Biochemist: The target is a phosphoribosyltransferase from Micromonosporaceae: MGLDAGGIVPTIALAWASGSQYRLAWKVNLDLPEKLVFHEPHARRLEVFAYGDFKGQRVLIVDDEITTGLTLNNLINALRAAGADVTGVLCLVEDTTGGGRCLLERNEVPLCVLTTL

The starting design is a 72-residue minibinder: DEEYPIIELEKLVAKKRAGKSTKKDYERNKELIVEFFNMKLEEVKGSKRKVRAWKKAAPKFLKLVDELVAAN

Structure prediction before any mutation:
Amino acid sequence: MGLDAGGIVPTIALAWASGSQYRLAWKVNLDLPEKLVFHEPHARRLEVFAYGDFKGQRVLIVDDEITTGLTLNNLINALRAAGADVTGVLCLVEDTTGGGRCLLERNEVPLCVLTTL
Amino acid sequence: DEEYPIIELEKLVAKKRAGKSTKKDYERNKELIVEFFNMKLEEVKGSKRKVRAWKKAAPKFLKLVDELVAAN
């Protein structure tokens, strides 16, 4: 599962490498029947949409950078409400001053990062 | 941010799922990943801390991709 915009390329590349399915969360609202809506807390205007049937799926969330973790936490909650098992979050870069790791730990989701600021 | 080559990567995924992937497709996937990291480095060029972190992330991500390919 990858977030628009910076999570998209990493998600597709990992799906290619592993042979796994991938899903994307987009800032564009498409008229599709199976979508989840969640909110970017910094963005005064932005709802984010994840498309597909997530019920009974094991989902790894992939994003480029984690700082506060608020958008990721909202996505985790939305996926769980849809019946998904959120197995973890992978981010390429962590800003350790933002509190995102602590937030995801409280939400009981493992966070793996490649490097830190 | 939305301008990177998503369409080309999606074609490579579809080709791999059909069992038709080649070594040329593998190298193209890696080229697209490098392009992504170059775009990120340009985006963050005003912060030496972010530039350093993203330069370190690139080889780690490529290694992860290689490990996943080898495992599958």
């Amino acid at each position: 599962m990858g977030l628009d915009a910076g999570g998209i390329v990493p998600t597709i590349a990992l799906a290619w490498a592993s042979g796994s399915q991938y899903r994307l969360a987009w800032k564009v609202n498409l008229d599709l029947p199976e979508k989840l809506v969640f909110h970017e807390p910094h963005a005064r205007r932005l709802e984010v949409f994840a498309y597909g049937d997530f019920k009974g799926q094991r989902v790894l969330i992939v994003d480029d950078e984690i700082t506060t973790g608020l958008t990721l936490n909202n996505l985790i909650n939305a996926l769980r409400a849809a019946g998904a098992d959120v197995t973890g979050v992978l981010c390429l870069v962590e800003d350790t001053t933002g509190g995102g790791r602590c937030l995801l730990e409280r939400n009981e989701v493992p966070l793996c990062v490649l490097t830190t600021l | 941010d939305e301008e990177y080559p998503i369409i080309e990567l999606e074609k490579l995924v579809a080709k791999k799922r059909a069992g038709k992937s080649t070594k040329k497709d593998y190298e193209r996937n890696k080229e697209l990943i490098v392009e992504f990291f170059n775009m990120k480095l340009e985006e963050v060029k005003g912060s030496k801390r972010k530039v350093r972190a993203w330069k370190k992330a690139a080889p780690k991500f490529l290694k992860l991709v290689d490990e996943l390919v080898a495992a599958n």

How does it sit?

Structural biologist: Its three helices meet a largely hydrophobic surface. The first two flank the target helix running from Ile8 to Ser18, while the third reaches from that helix to target loop residues Leu92, Val93 and Leu114 to Leu117. Every structure and binding outcome here is a computed prediction, not a measurement.

Biochemist: The first round is Leu9Tyr/Lys56Glu/Leu68Phe. Binder Leu9 touches target Val9 and Ile12, Lys56 grazes Thr115, and Leu68 meets Ala17 and Ser18. Is binding tightened or loosened?

Structural biologist: Seemingly neither in the prediction, so the starting design remains the parent sequence, our best so far. Tyr9 adds target Ala13, Glu56 hydrogen-bonds to Thr115, and Phe68 trades Ser18 for Leu14. Binder Phe36 loses target Gly6, so gains and losses may cancel.

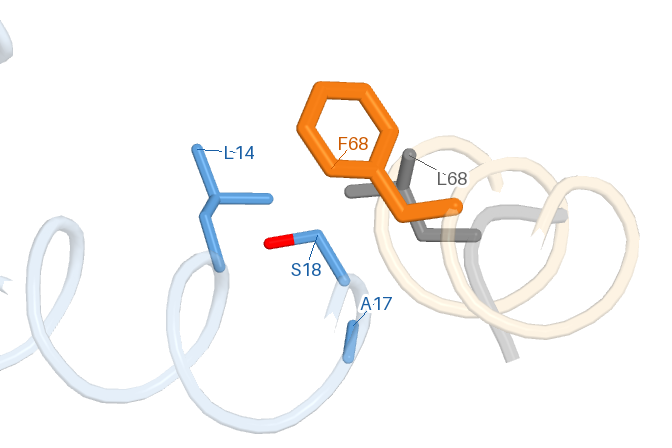
Leu68Phe near target Leu14, Ala17 and Ser18, with the old side chain gray, the new one orange and target residues blue. These views use one predicted model apiece and draw its polar contacts as dashes; a bond that most other predictions lack is treated as absent in the text.

Biochemist: What happens with Glu2Gln/Trp54Phe? Glu2 lies near target Asp4, and Trp54 rests on Asp64, Leu92 and Val93.

Structural biologist: Predicted binding improves, and both changes are kept. Phe54 holds the same partners, and binder Ala53 now reaches target Val93. The smaller ring may seat better, or neutral Gln2 may relieve repulsion from Asp4.

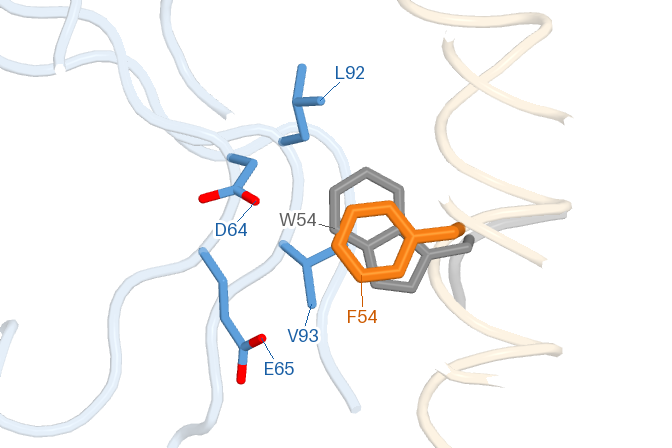
Trp54Phe with target Asp64, Glu65, Leu92 and Val93.

Biochemist: What would you expect from Ile33Leu/Phe36Ile/Leu68Val? Ile33 touches target Ala13, Phe36 covers Gly6, Val9, Pro10 and Leu92, and Leu68 meets Ala17 and Ser18.

Structural biologist: Weaker binding, likely, so the parent sequence stands. Leu33 and Val68 keep those contacts, but Ile36 reaches only target Val9. Spanning that patch probably takes a ring.

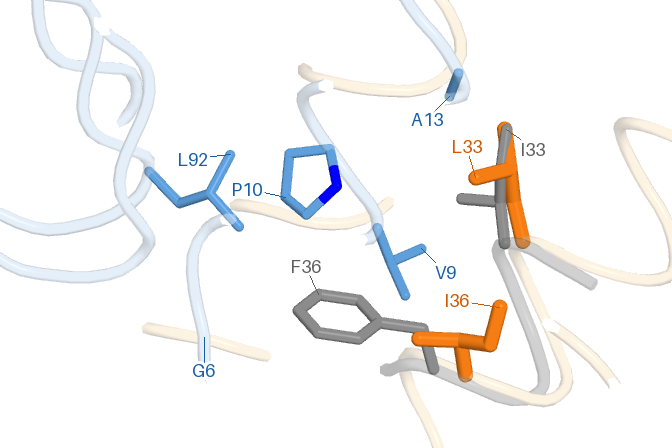
Phe36Ile and Ile33Leu with target Gly6, Val9, Pro10, Ala13 and Leu92.

Biochemist: Does Val13Ala/Lys50Tyr/Val65Pro/Leu68Gln hurt binding? Val13 touches target Trp16 and Tyr22, Lys50 pairs with Glu65 and touches Leu117, Val65 grazes Leu14 and Ala17, and Leu68 meets Ala17 and Ser18.

Structural biologist: Yes, predicted binding suffers badly, and the set is dropped. No reliable complex emerges, so there are no contacts to read. Proline disrupting the binder's third helix is one plausible cause.

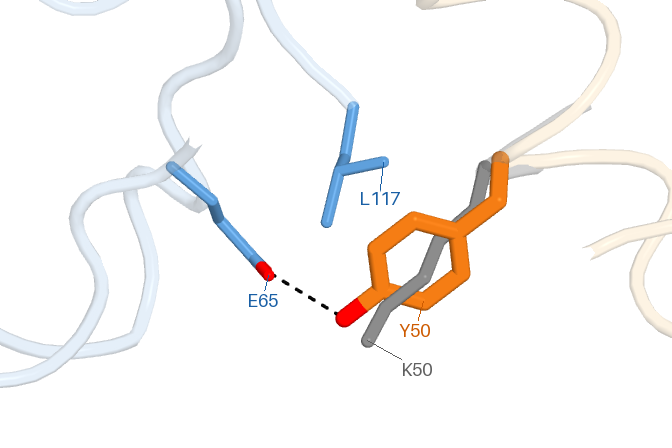
Lys50Tyr with target Glu65 and Leu117.

Biochemist: How does Leu9Phe/Phe36Leu/Phe61Thr/Asn72Leu compare with the parent sequence? Leu9 touches target Val9 and Ile12, Phe36 spans Gly6 to Leu92, and Asn72 touches Ser18. Phe61 sits among Pro10, Ala13, Leu14, Leu92 and Leu114.

Structural biologist: Likely much impaired, and not kept. Phe9 shifts toward target Ala13 and Leu72 stays on Ser18, but Leu36 retains only Val9, and Thr61 merely brushes Leu92 and Leu114. Losing both rings probably hollows out the interface.

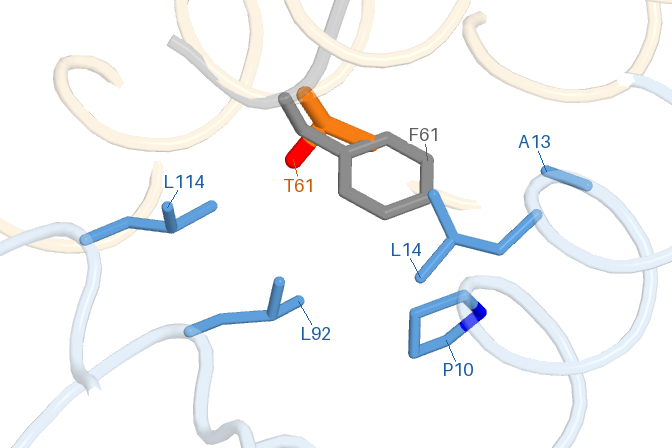
Phe61Thr with target Pro10, Ala13, Leu14, Leu92 and Leu114.

Biochemist: Asp1Ser/Phe36Tyr/Val69Ala is next. Asp1 has no steady partner, Phe36 covers target Gly6, Val9, Pro10 and Leu92, and Val69 touches Trp16 and Ala17. Tighter or looser?

Structural biologist: Tighter, by the look of the model, making this the parent sequence. Ser1 stays free and Ala69 keeps only target Ala17. Tyr36 preserves the ring's packing and adds a hydrogen bond to the Gly6 backbone, a plausible source of the gain.

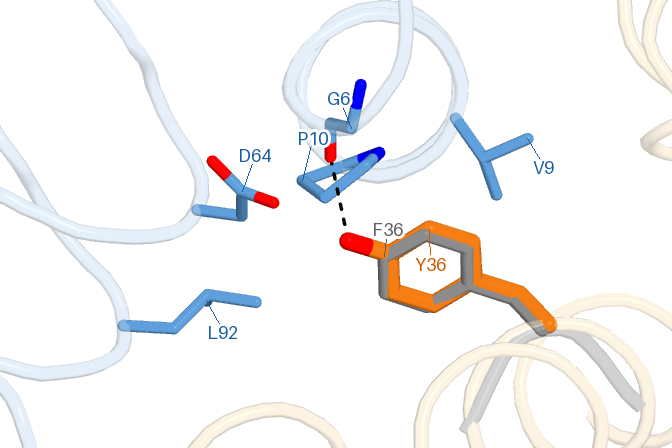
Phe36Tyr with target Gly6, Val9, Pro10, Asp64 and Leu92.

Biochemist: What if we go with Lys56Arg/Ala58Leu? Lys56 leans on target Thr115, and Ala58 has no regular contact.

Structural biologist: Predicted binding gets weaker, so neither is kept. Arg56 gains hydrogen bonds to target Thr115 and the Thr116 backbone, while Leu58 finds no partner. The edited residues' contacts don't explain the decline, though leucine's bulk might disturb the binder's own packing.

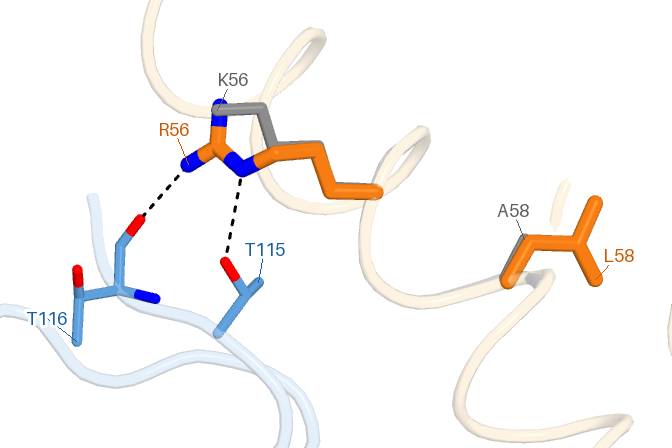
Lys56Arg and Ala58Leu with target Thr115 and Thr116.

Biochemist: What would you expect from Phe54Tyr/Phe61Tyr? Phe54 rests on target Asp64, Leu92 and Val93, and Phe61 fills the space between the target helix, Leu92 and Leu114.

Structural biologist: Expect weaker binding, and the parent sequence stays. Tyr54 hydrogen-bonds to target Glu65 but leaves Asp64. Tyr61 bonds to the Pro10 and Leu14 backbone but leaves Ala13. Burying a hydroxyl means stripping off its water, which these bonds may not repay.

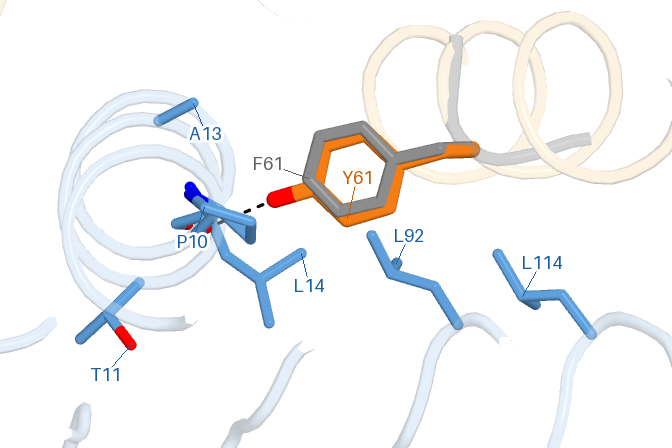
Phe61Tyr with target Pro10, Thr11, Ala13, Leu14, Leu92 and Leu114.

Biochemist: Does Lys60Val/Phe61Glu hurt? Lys60 lies against target Leu114 and hydrogen-bonds to its backbone, and Phe61 occupies the pocket beside it.

Structural biologist: Yes, severely in the prediction, and both are discarded. Val60 loses the hydrogen bond, and Glu61 only skims the pocket. A carboxylate among nonpolar side chains is probably costly.

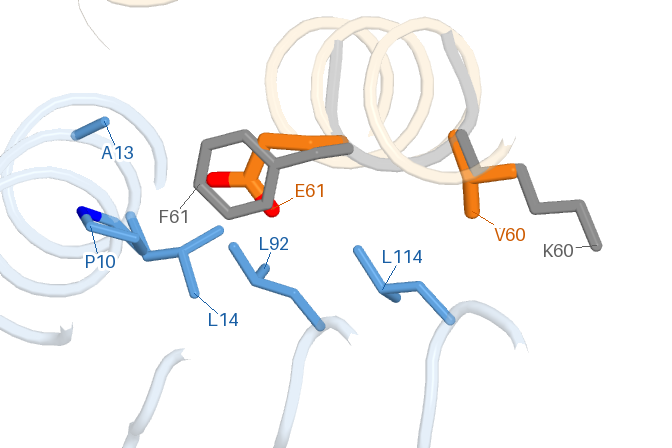
Phe61Glu and Lys60Val with target Pro10, Ala13, Leu14, Leu92 and Leu114.

Biochemist: What is the expected outcome of Glu10Leu/Ala53Gly/Ala57Gly/Val65Ile? Glu10 touches target Ile12 and hydrogen-bonds to Tyr22. Ala53 touches Val93, Ala57 touches Leu92, and Val65 touches Trp16.

Structural biologist: Likely far below the parent sequence, which stays. Ile65 moves onto target Ala13, Leu14 and Ala17, but Leu10 cannot hydrogen-bond to Tyr22, and both glycines make only faint contact. They may also loosen the binder's third helix.

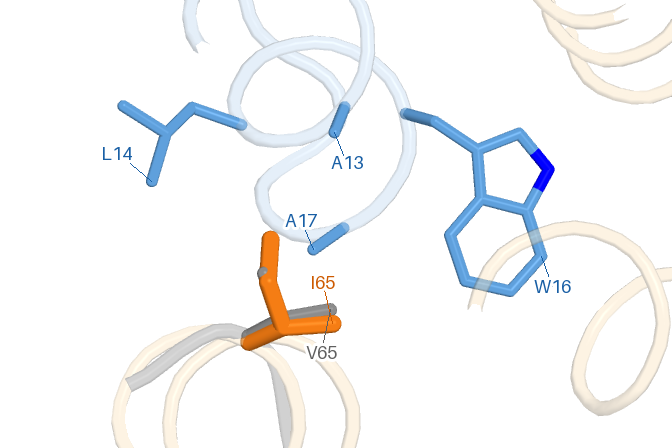
Val65Ile with target Ala13, Leu14, Trp16 and Ala17.

Biochemist: In Tyr4Ala/Lys60Met/Val65Ala, Tyr4 covers target Ala5 and Val9, Lys60 bonds to the Leu114 backbone, and Val65 touches Trp16. Tightened or loosened?

Structural biologist: Loosened, going by the model, so nothing carries over. Ala4 loses touch, Ala65 only grazes target Leu14 and Ala17, and Met60 lies on Leu114 without the hydrogen bond. Each loss could contribute.

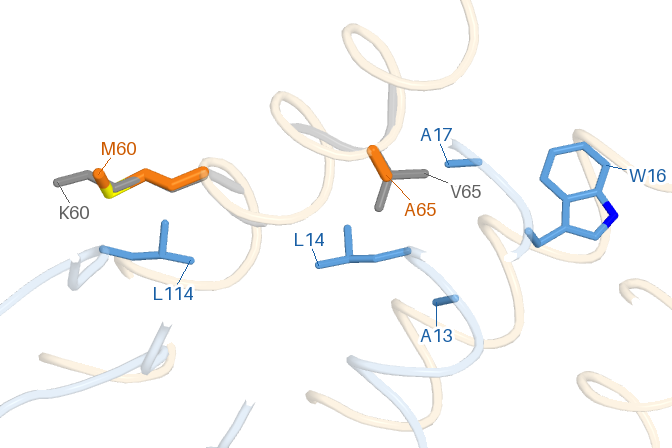
Val65Ala and Lys60Met with target Ala13, Leu14, Trp16, Ala17 and Leu114.

Biochemist: What happens with Glu10Gln/Tyr36Gly/Lys50Ile? Glu10 contacts target Ile12 and Tyr22, Tyr36 spans Gly6 to Leu92, and Lys50 contacts Glu65 and Leu117.

Structural biologist: Predicted binding gets much weaker, and we keep the parent sequence. Gln10 retains the hydrogen bond to target Tyr22, but Gly36 hardly reaches Val9, and Ile50 keeps Leu117 without the Glu65 salt bridge. The missing ring and charge pair are the likelier causes.

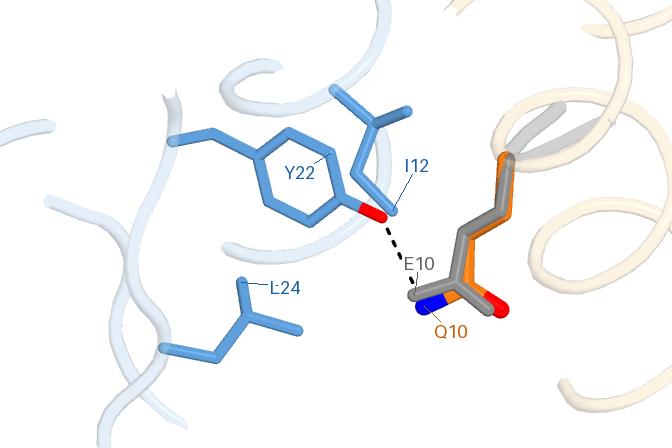
Glu10Gln with target Ile12, Tyr22 and Leu24.

Biochemist: What would you expect from Lys16Met/Tyr26Ile/Phe61Gln? Lys16 and Tyr26 flank target Trp16, with Lys16 also bonding to the Trp16 and Ala17 backbone. Phe61 fills its pocket.

Structural biologist: Expect far weaker binding, so these are dropped. Met16 and Ile26 still touch target Trp16, though the lysine's hydrogen bonds are gone. Gln61 bonds to the Pro10 backbone but abandons the rest of the pocket, again suggesting that polar groups cannot replace the phenyl ring's fit.

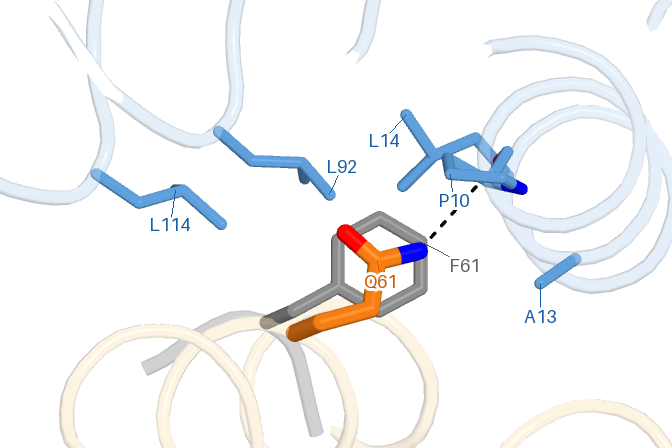
Phe61Gln with target Pro10, Ala13, Leu14, Leu92 and Leu114.

Biochemist: Does Gln2Leu/Tyr26His/Lys56Arg hurt? Gln2 has no steady partner, Tyr26 touches target Trp16, and Lys56 touches Thr115.

Structural biologist: No, it is predicted to help, and this becomes the parent sequence. Leu2 finds target Ala5, His26 stays on Trp16, and Arg56 again bonds to Thr115 and the Thr116 backbone. That arginine also appeared in a weaker design, so its companion changes evidently matter.

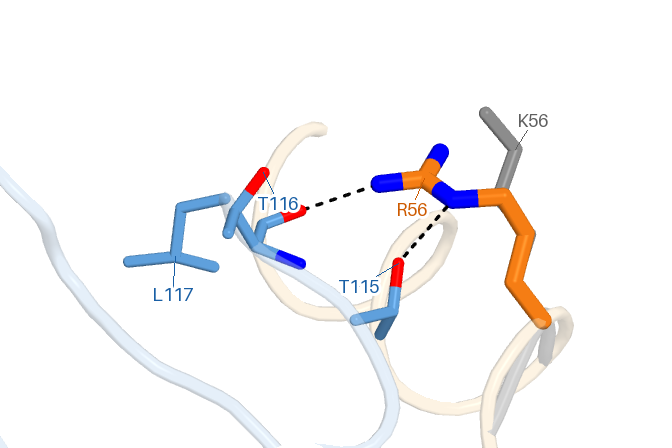
Lys56Arg with target Thr115, Thr116 and Leu117.

Biochemist: How should Ile6Val/Arg49Tyr/Ala53Ile compare? Ile6 touches target Ile8, Arg49 touches Leu117, and Ala53 sits against Val93 and Leu117.

Structural biologist: Likely much impaired, and not adopted. Val6 and Tyr49 keep their partners, while Ile53 adds target Thr115 and Thr116. Yet the binder's first two helices lose contacts with target Ala13 and Trp16, so the added bulk may tilt the binder.

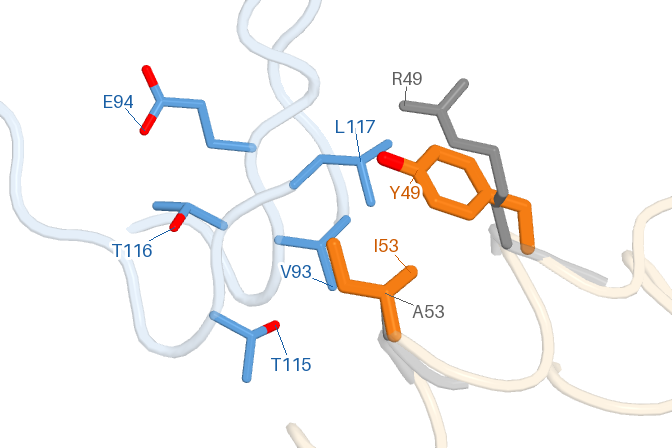
Ala53Ile and Arg49Tyr with target Val93, Glu94, Thr115, Thr116 and Leu117.

Biochemist: With Ile7Arg/Glu10Gln/Ile33Val/Arg49Ile, is binding tightened or loosened? Ile7 has no regular partner, Glu10 contacts target Ile12 and Tyr22, Ile33 touches Ala13, and Arg49 touches Leu117.

Structural biologist: Tightened, the model suggests, and all are carried forward. Arg7 stays free, Gln10 and Ile49 keep the old contacts, and Val33 eases off target Ala13. Binder Asn29 gains a hydrogen bond to the Ala13 backbone, and Leu12 regains one with target Trp16. The smaller valine may allow closer seating, but no change is isolated.

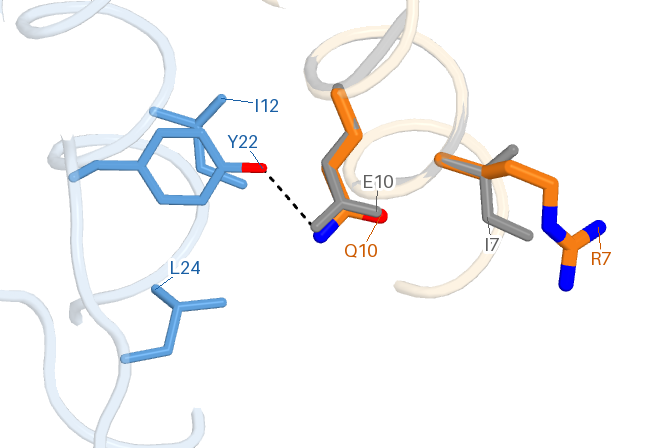
Glu10Gln and Ile7Arg with target Ile12, Tyr22 and Leu24.

Biochemist: What happens with Ala57Pro/Lys60Arg/Ala69Leu? Ala57 touches target Leu92, Lys60 bonds to the Leu114 backbone, and Ala69 grazes Ala17.

Structural biologist: Predicted binding gets far weaker, and the parent sequence stands. The model cannot place the binder with confidence, perhaps because proline again interrupts its third helix.

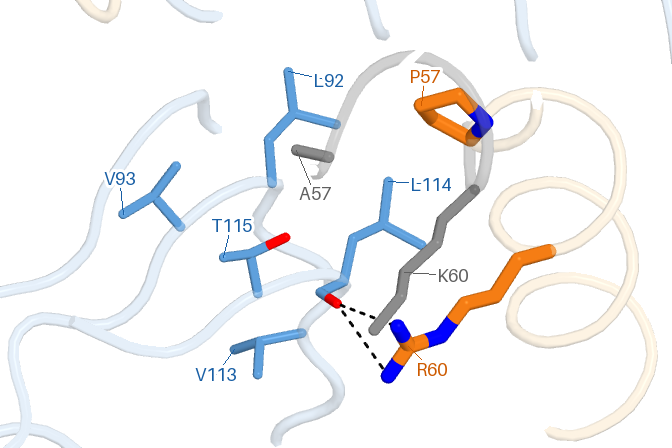
Lys60Arg and Ala57Pro with target Leu92, Val93, Val113, Leu114 and Thr115.

Biochemist: Which design is best overall?

Structural biologist: The one made by Ile7Arg/Glu10Gln/Ile33Val/Arg49Ile, which has a confidently modelled interface and is predicted to bind far better than the start: SLEYPIRELQKLVAKKRAGKSTKKDHERNKELVVEYFNMKLEEVKGSKIKVRAFKRAAPKFLKLVDELAAAN

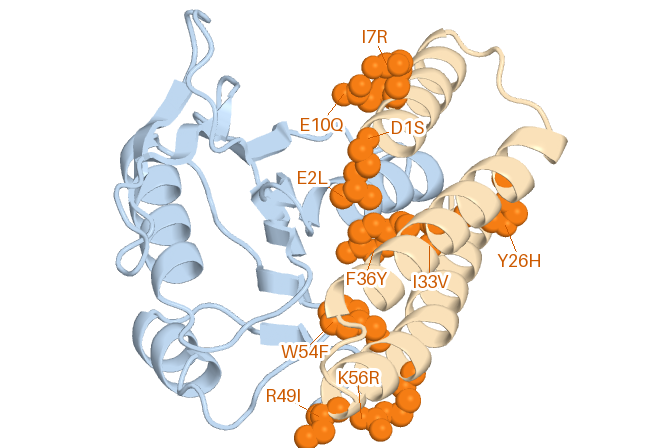
The final complex, with the target pale blue, the binder pale orange and side chains that differ from the start as orange spheres.

Biochemist: So what does this target want from a binder?

Structural biologist: The predictions favor an aromatic core, although the changes always came in groups. That means binder Phe61 in the hydrophobic pocket between the target helix, Leu92 and Leu114, Phe54 on target Leu92 and Val93, and Tyr36 over target Val9 and Pro10, bonding to the Gly6 backbone. Alanines at binder positions 53 and 57 suit the close approach to the target's loops, and Val13 and His26 help enclose target Trp16.

Around the rim, they favor polar partners: binder Gln10 for target Tyr22, Lys40 for Asp64, Lys50 for Glu65, Lys60 for the Leu114 backbone, and Arg56 for Thr115 and Thr116. They argue against losing the ring at binder position 36, polar groups at 61, extra bulk at 53, and proline or glycine within the helices.